Designing a minibinder for an archaeal THUMP domain-containing protein

The target is a THUMP domain-containing protein from Archaea.

Target sequence: MTVLLVTCPVGREGDASLELEWALGNAKVKRTKWRGVLIVFTPLEKAEALKRIIEFETSAIFKITPLDVLVKSDRDEIINIGFELAKTKIKEGDSFAVRCRKRGNKIKSSKDIEIELGGKIKEELNAVVNLSNPKWTVVIEILGTKTGIGILMQEEFIKKDIHF

Starting binder sequence: DDDDDDDDRYFTAERLRELARRIRRVNPSAKELSEVMMKGADRLERVPRRFRRRFLRSAFNIYGKELNPEAAELLREALRRLRR

This is the structural model for those sequences.
Amino acid sequence: MTVLLVTCPVGREGDASLELEWALGNAKVKRTKWRGVLIVFTPLEKAEALKRIIEFETSAIFKITPLDVLVKSDRDEIINIGFELAKTKIKEGDSFAVRCRKRGNKIKSSKDIEIELGGKIKEELNAVVNLSNPKWTVVIEILGTKTGIGILMQEEFIKKDIHF
Amino acid sequence: DDDDDDDDRYFTAERLRELARRIRRVNPSAKELSEVMMKGADRLERVPRRFRRRFLRSAFNIYGKELNPEAAELLREALRRLRR
């Protein structure tokens, strides 16, 4: 099961949903309470899902961010699970950055999570911080009571052209 | 048999569902494409004609490699009619 965070122009969530449904086939597209923000569930592997979205001539999608897990929006749980995921992918000497975006009020500070998780990865995995061009981005998307976490390479972040 | 139809009637939701059914009939393994088209037909009917073409063309790009020749031709014919 692959989870994607998808952004679209406000008011075009229906168009974006239709494009995603056609591209991914057997996908469930859920609106969130934040306009222009969708969560997508698909049985496709991540690489295939992203390939199909790239190949589809979309008109209502800004960005696609794959997420490896969904967890409760709890500071300690986010940091613990984010670190365990990082251990499976980030090797000694690899460069990385932690990027946490917060929507809603369940979590007090996205910056504190970036600092603490980033410090833990740097020190315990012997990885190197690189904010401009990391090999790995630890993405944390806090959506009220649920949080998505992904450990992604740059090519797994998809931006679409909206000029149609 | 359908060469004289205008574009509006060809791309009604019912015509899109019929295309999906025909594709699956001649290519039973095209279940995923057929279901996508069936589920989306009403919503796609309400979009401008050029977006319908883009959906069908994008579907061909994504699913076309796995379609047998008969199913691929059905989708190509639909795309050709959108040029009119």

All structures and binding effects described here are computed, not measured.

Problem 1. Is p.Arg54Gln/p.Leu56Met worth making in the binder?

Solution. Not for binding; no real change is expected. Gln54 touches target Glu57 and hydrogen-bonds to its backbone, as arginine does, while Met56 takes over leucine's contact with target Trp22. The starting binder remains the working design.

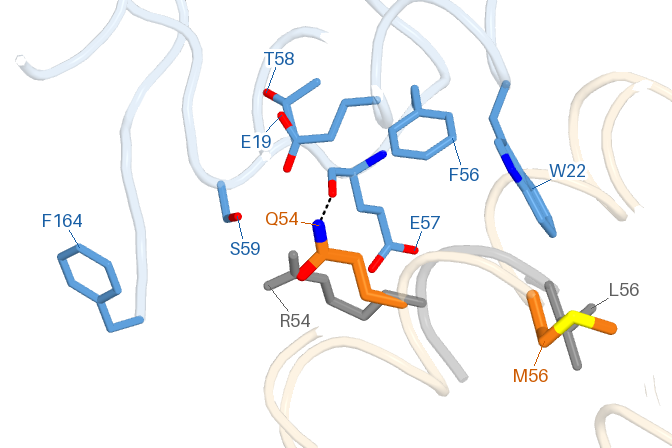
Binder p.Arg54Gln/p.Leu56Met near target Trp22 and Glu57, with old side chains gray, new ones orange and target residues blue. Dashes in these pictures mark polar contacts in a single prediction; a bond that most other predictions lack is treated as absent in the text.

Problem 2. True or false: p.Leu44Phe/p.Phe55Tyr would cost the binder some predicted binding.

Solution. False; a gain is predicted. Phe44 meets target Trp22 with an aromatic ring in place of leucine. Tyr55 keeps phenylalanine's contacts with target Leu18, Glu19, Trp22 and Phe56, and adds hydrogen bonds to target Glu19 and Ser59. Either the new ring or the new hydroxyl could explain the gain. Both mutations enter the working design.

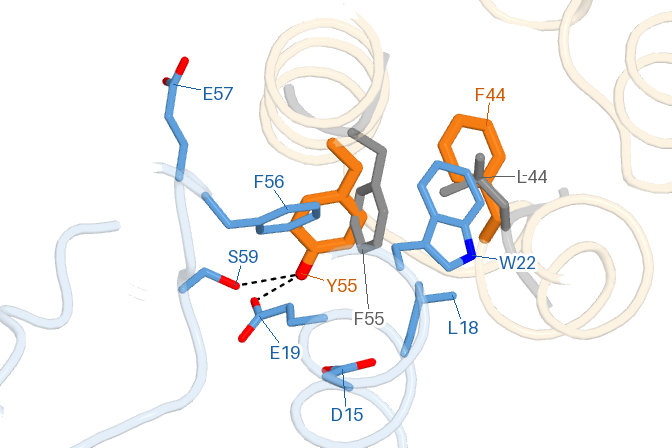
Binder p.Leu44Phe/p.Phe55Tyr with target Glu19, Trp22 and Ser59.

Problem 3. In which direction does p.Arg50Tyr/p.Ser58Lys push predicted binding?

Solution. Sharply downward. Tyr50 loses arginine's contact with target Phe164. Lys58 gains a salt bridge to target Glu57, but bonds to the backbone of target Phe56, where serine bonds to that of Glu57. The longer side chain may fit poorly despite its favorable charge. The pair is dropped.

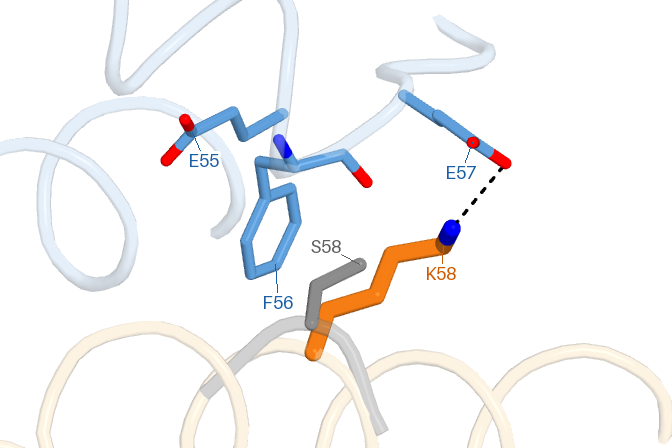
Binder p.Ser58Lys beside target Phe56 and Glu57.

Problem 4. Would p.Gly40Met/p.Tyr63Asn be worthwhile?

Solution. Probably not; predicted binding falls steeply. In the working design, Gly40 grazes target Leu18 and Trp22, and Tyr63 hydrogen-bonds to the target backbone at Trp22 and Gly25. The mutant cannot be placed reliably, so crowding by methionine and asparagine's shorter reach are only possible explanations.

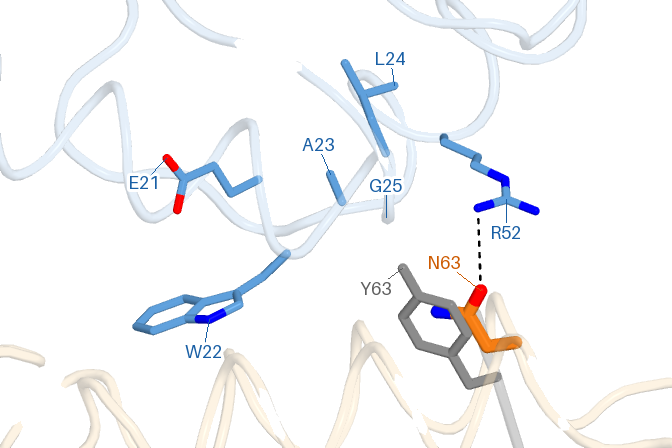
Binder p.Tyr63Asn with target Trp22 and Gly25.

Problem 5. True or false: p.Val36Phe/p.Gly40Leu would weaken modelled binding.

Solution. True; a large loss is predicted. Binder Val36 lies against target Glu21, Trp22 and Gly25, whereas Phe36 meets target Trp22 and Phe56 in a shifted pose. Leu40 only brushes target Trp22, and binder Leu16 and Met37 lose hold of it. The added bulk probably unseats the helix.

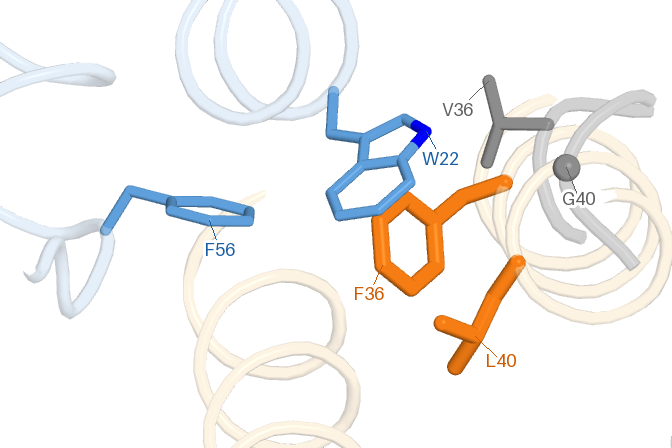
Binder p.Val36Phe/p.Gly40Leu near target Trp22 and Phe56, with the old binder laid onto the new pose.

Problem 6. Which way does p.Val36Lys/p.Tyr55Asp move computed binding?

Solution. Far downward. No dependable pose emerges, so the new contacts are unknown. Both original side chains rest against target Trp22, where charges probably suit poorly, and aspartate might also repel target Glu19.

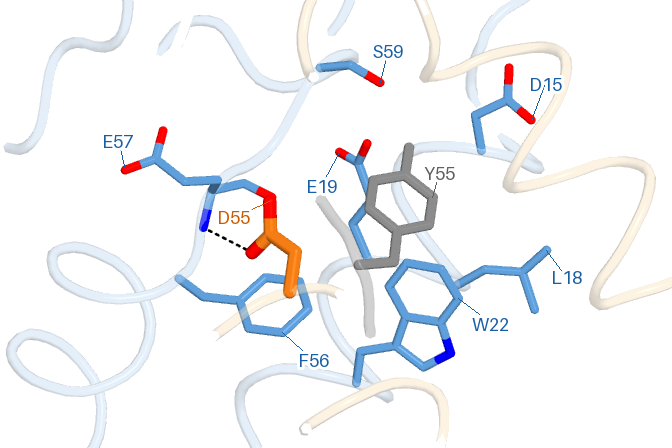
Binder p.Tyr55Asp with target Glu19, Trp22 and Phe56.

Problem 7. Consider p.Arg50Ala/p.Ser58Ala for the binder. Is it worth it?

Solution. Probably not; much weaker binding is expected. Ala50 gives up the contact with target Phe164. Ala58 still touches target Phe56 but, lacking serine's hydroxyl, loses the hydrogen bond to the target backbone at Glu57. This trial cannot separate the two losses.

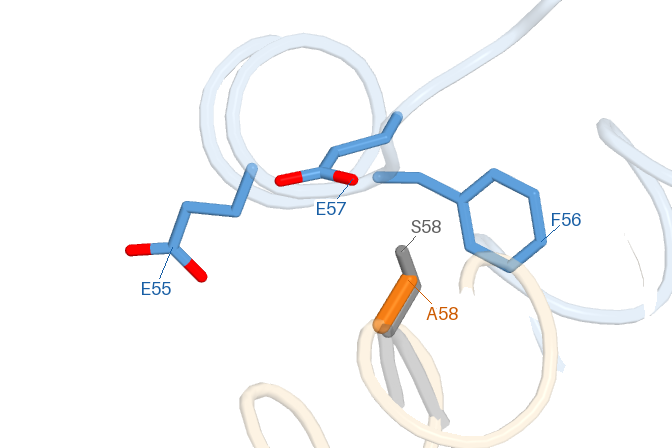
Binder p.Ser58Ala beside target Phe56 and Glu57.

Problem 8. True or false: p.Tyr55His/p.Ala59Phe would reduce predicted binding.

Solution. True, and by a lot. His55 keeps a hydrogen bond to target Glu19 but loses tyrosine's contacts with target Leu18 and Ser59. Phe59 presses on target Trp22, which alanine only skims, while binder Met37 loses contact with it. A smaller ring at 55 and crowding at 59 may both contribute.

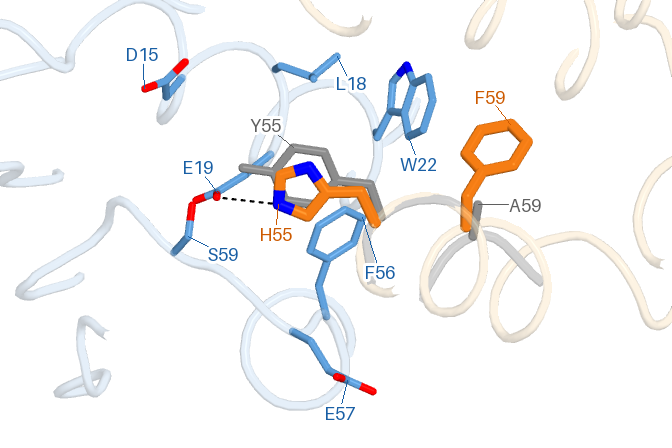
Binder p.Tyr55His/p.Ala59Phe with target Leu18, Glu19 and Trp22.

Problem 9. Where does p.Phe51Leu/p.Tyr55Leu take modelled binding?

Solution. Downward. Leu51 keeps the contact with target Phe164 but not the one with target Ser59. Leu55 rests against the same four residues as tyrosine, without the hydrogen bonds to target Glu19 and Ser59. The preserved nonpolar packing may limit the damage, but neither mutation is kept.

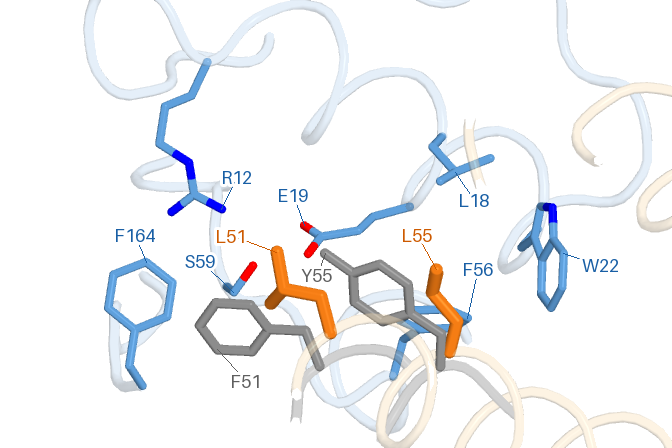
Binder p.Phe51Leu/p.Tyr55Leu with target Glu19, Ser59 and Phe164.

Problem 10. Is p.Val36Asn/p.Ile62Tyr worth adopting?

Solution. Probably not; binding is predicted to drop heavily. Binder Val36 sits against target Trp22 and its neighbors, and Ile62 against target Ala23 and Arg52. Polarity at 36 or bulk at 62 could spoil that fit, but the mutant's placement is too uncertain to tell.

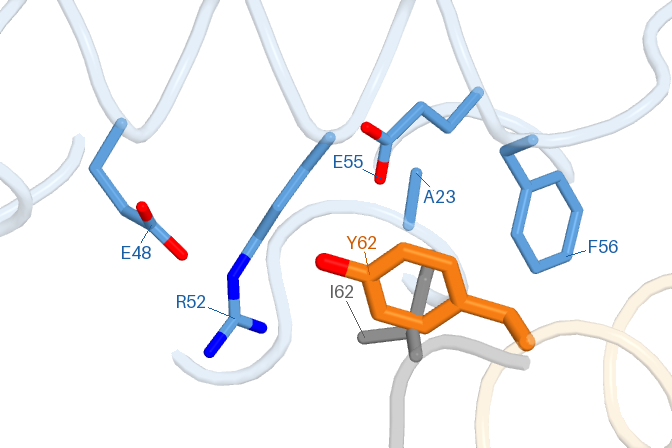
Binder p.Ile62Tyr near target Ala23 and Arg52.

Problem 11. True or false: p.Leu56Phe/p.Arg57Lys would cost some computed binding.

Solution. True; a loss is predicted. Binder position 56 still touches target Trp22, and Lys57 preserves the salt bridge to target Glu57, so these contacts do not explain it. Elsewhere, binder Val36 loses a backbone hydrogen bond to target Trp22, and binder Arg43 changes partners.

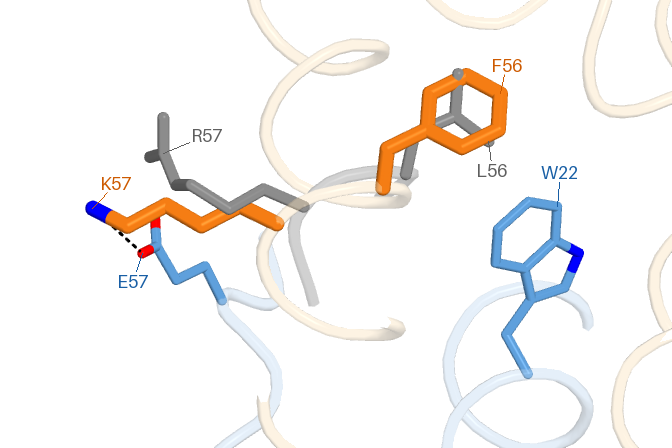
Binder p.Leu56Phe/p.Arg57Lys with target Trp22 and Glu57.

Problem 12. In which direction does p.Leu16Lys/p.Arg54Lys send predicted binding?

Solution. Steeply downward. Lys16 still touches target Trp22 and Lys54 still touches target Glu57, so the direct contacts reveal little. Replacing leucine with a charged group beside the target's largely nonpolar ring may be costly.

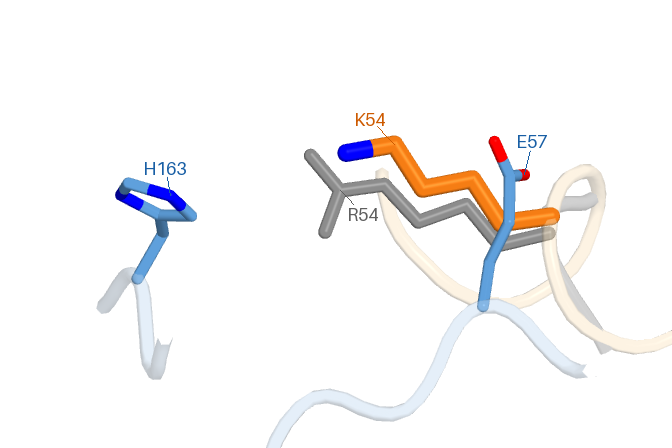
Binder p.Arg54Lys near target Glu57 and His163.

Problem 13. Would p.Gly40Thr/p.Arg50Ile be worth making?

Solution. Probably, yes; stronger binding is predicted. Where glycine hardly reaches the target, Thr40 nestles against its Leu18 and Trp22 and hydrogen-bonds to the latter. Threonine may fill a space too small for methionine or leucine. Ile50 loses the contact with target Phe164, making Thr40 the likelier contributor, though it is never tested alone. Since Arg50 seems dispensable, suspicion in trials 3 and 7 falls on replacing Ser58. Both new mutations join the working design.

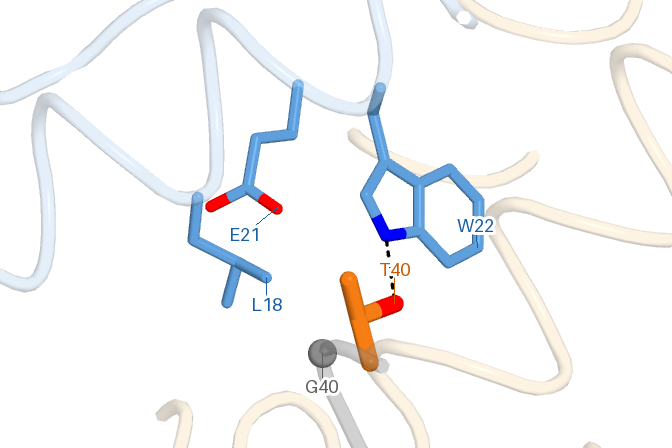
Binder p.Gly40Thr with target Leu18, Glu21 and Trp22.

Problem 14. True or false: p.Asp1Ser/p.Phe51Arg would lower modelled binding.

Solution. False; binding is predicted to hold. Binder position 1 has no lasting target contact either way. Arg51 trades packing against target Ser59 and Phe164 for a salt bridge to target Asp15, perhaps offset by repulsion from target Arg12. The working design stands.

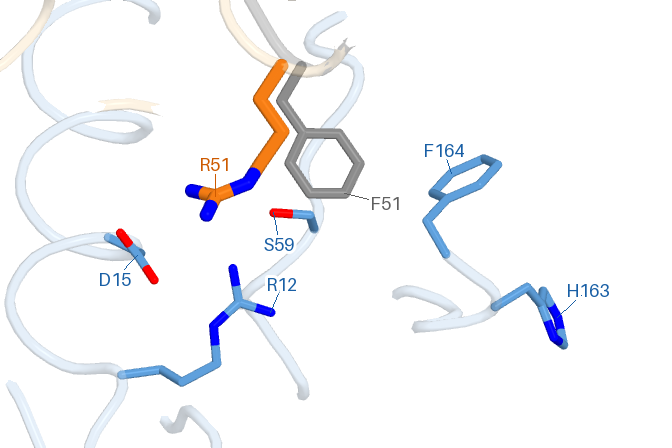
Binder p.Phe51Arg with target Arg12, Asp15 and Phe164.

Problem 15. Which way does p.Arg9Asp/p.Phe51Arg push computed binding?

Solution. Nowhere; it stays about level. Neither residue at binder position 9 steadily engages the target. Arg51 again lies near target Arg12, now without the salt bridge, which suggests that position 51 is fairly tolerant. The pair is not carried forward.

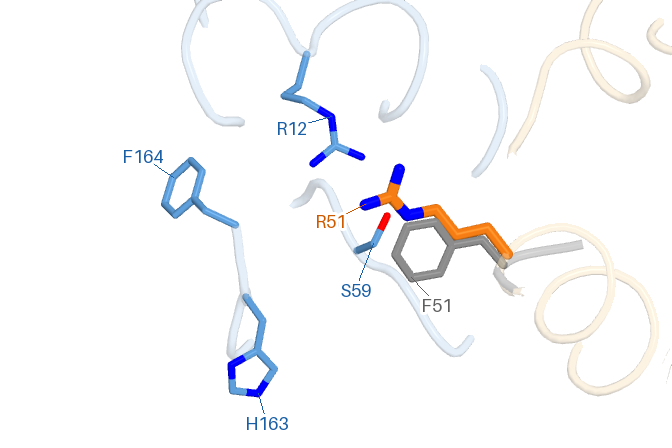
Binder p.Phe51Arg with target Arg12, Ser59 and Phe164.

Problem 16. Is p.Phe51Met/p.Leu56Arg a worthwhile change?

Solution. Probably not; a large fall in binding is predicted. Arg56 loses leucine's contact with target Trp22, and in a shifted pose Met51 leaves target Ser59 and Phe164 for target Leu18 and Trp22. Given the tolerance at 51, the charge at 56 is the likelier cause.

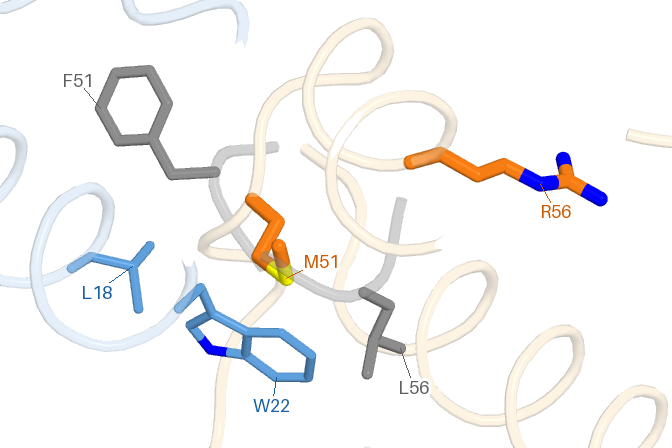
Binder p.Phe51Met/p.Leu56Arg near target Leu18 and Trp22, with the old binder laid onto the new pose.

The best design overall carries p.Gly40Thr/p.Leu44Phe/p.Arg50Ile/p.Phe55Tyr. Its interface is confidently modelled, and it is predicted to bind far better than the starting binder.

Final binder sequence: DDDDDDDDRYFTAERLRELARRIRRVNPSAKELSEVMMKTADRFERVPRIFRRRYLRSAFNIYGKELNPEAAELLREALRRLRR

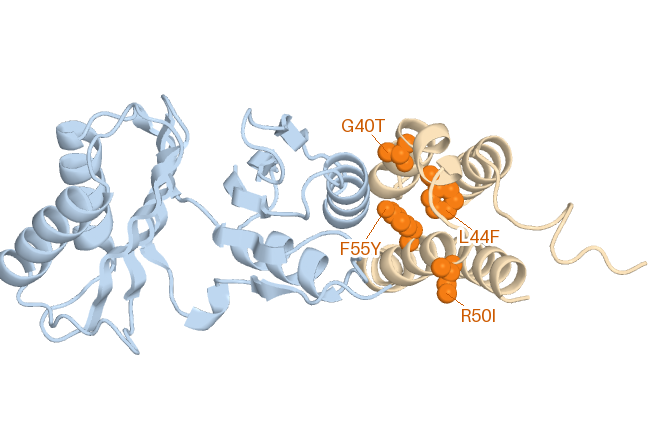
The final complex, with the target pale blue, the binder pale orange and the mutated side chains as orange spheres.

The predictions favor a snug, mostly nonpolar pocket around target Trp22, formed by binder Leu16, Val36, Met37, Thr40, Phe44, Tyr55, Leu56 and Ala59. Because mutations come in pairs, individual preferences are inferred: a small hydrogen-bonding residue at 40, aromatic rings at 44 and 55, aliphatic side chains at 16, 36 and 56, and little bulk at 59. Tyrosine fares best at 55, although its hydrogen bonds are absent from the final model.

Around this pocket, the favored binder keeps Ser58 and Tyr63 for hydrogen bonds to the target backbone, and Ile62 for packing. Its Glu32 pairs with target Arg52, its Lys39 and Arg43 with target Glu21, and its Arg57 with target Glu57. The predictions argue against charges inside the pocket, large side chains at binder positions 36, 40 and 59, and giving up those backbone hydrogen bonds.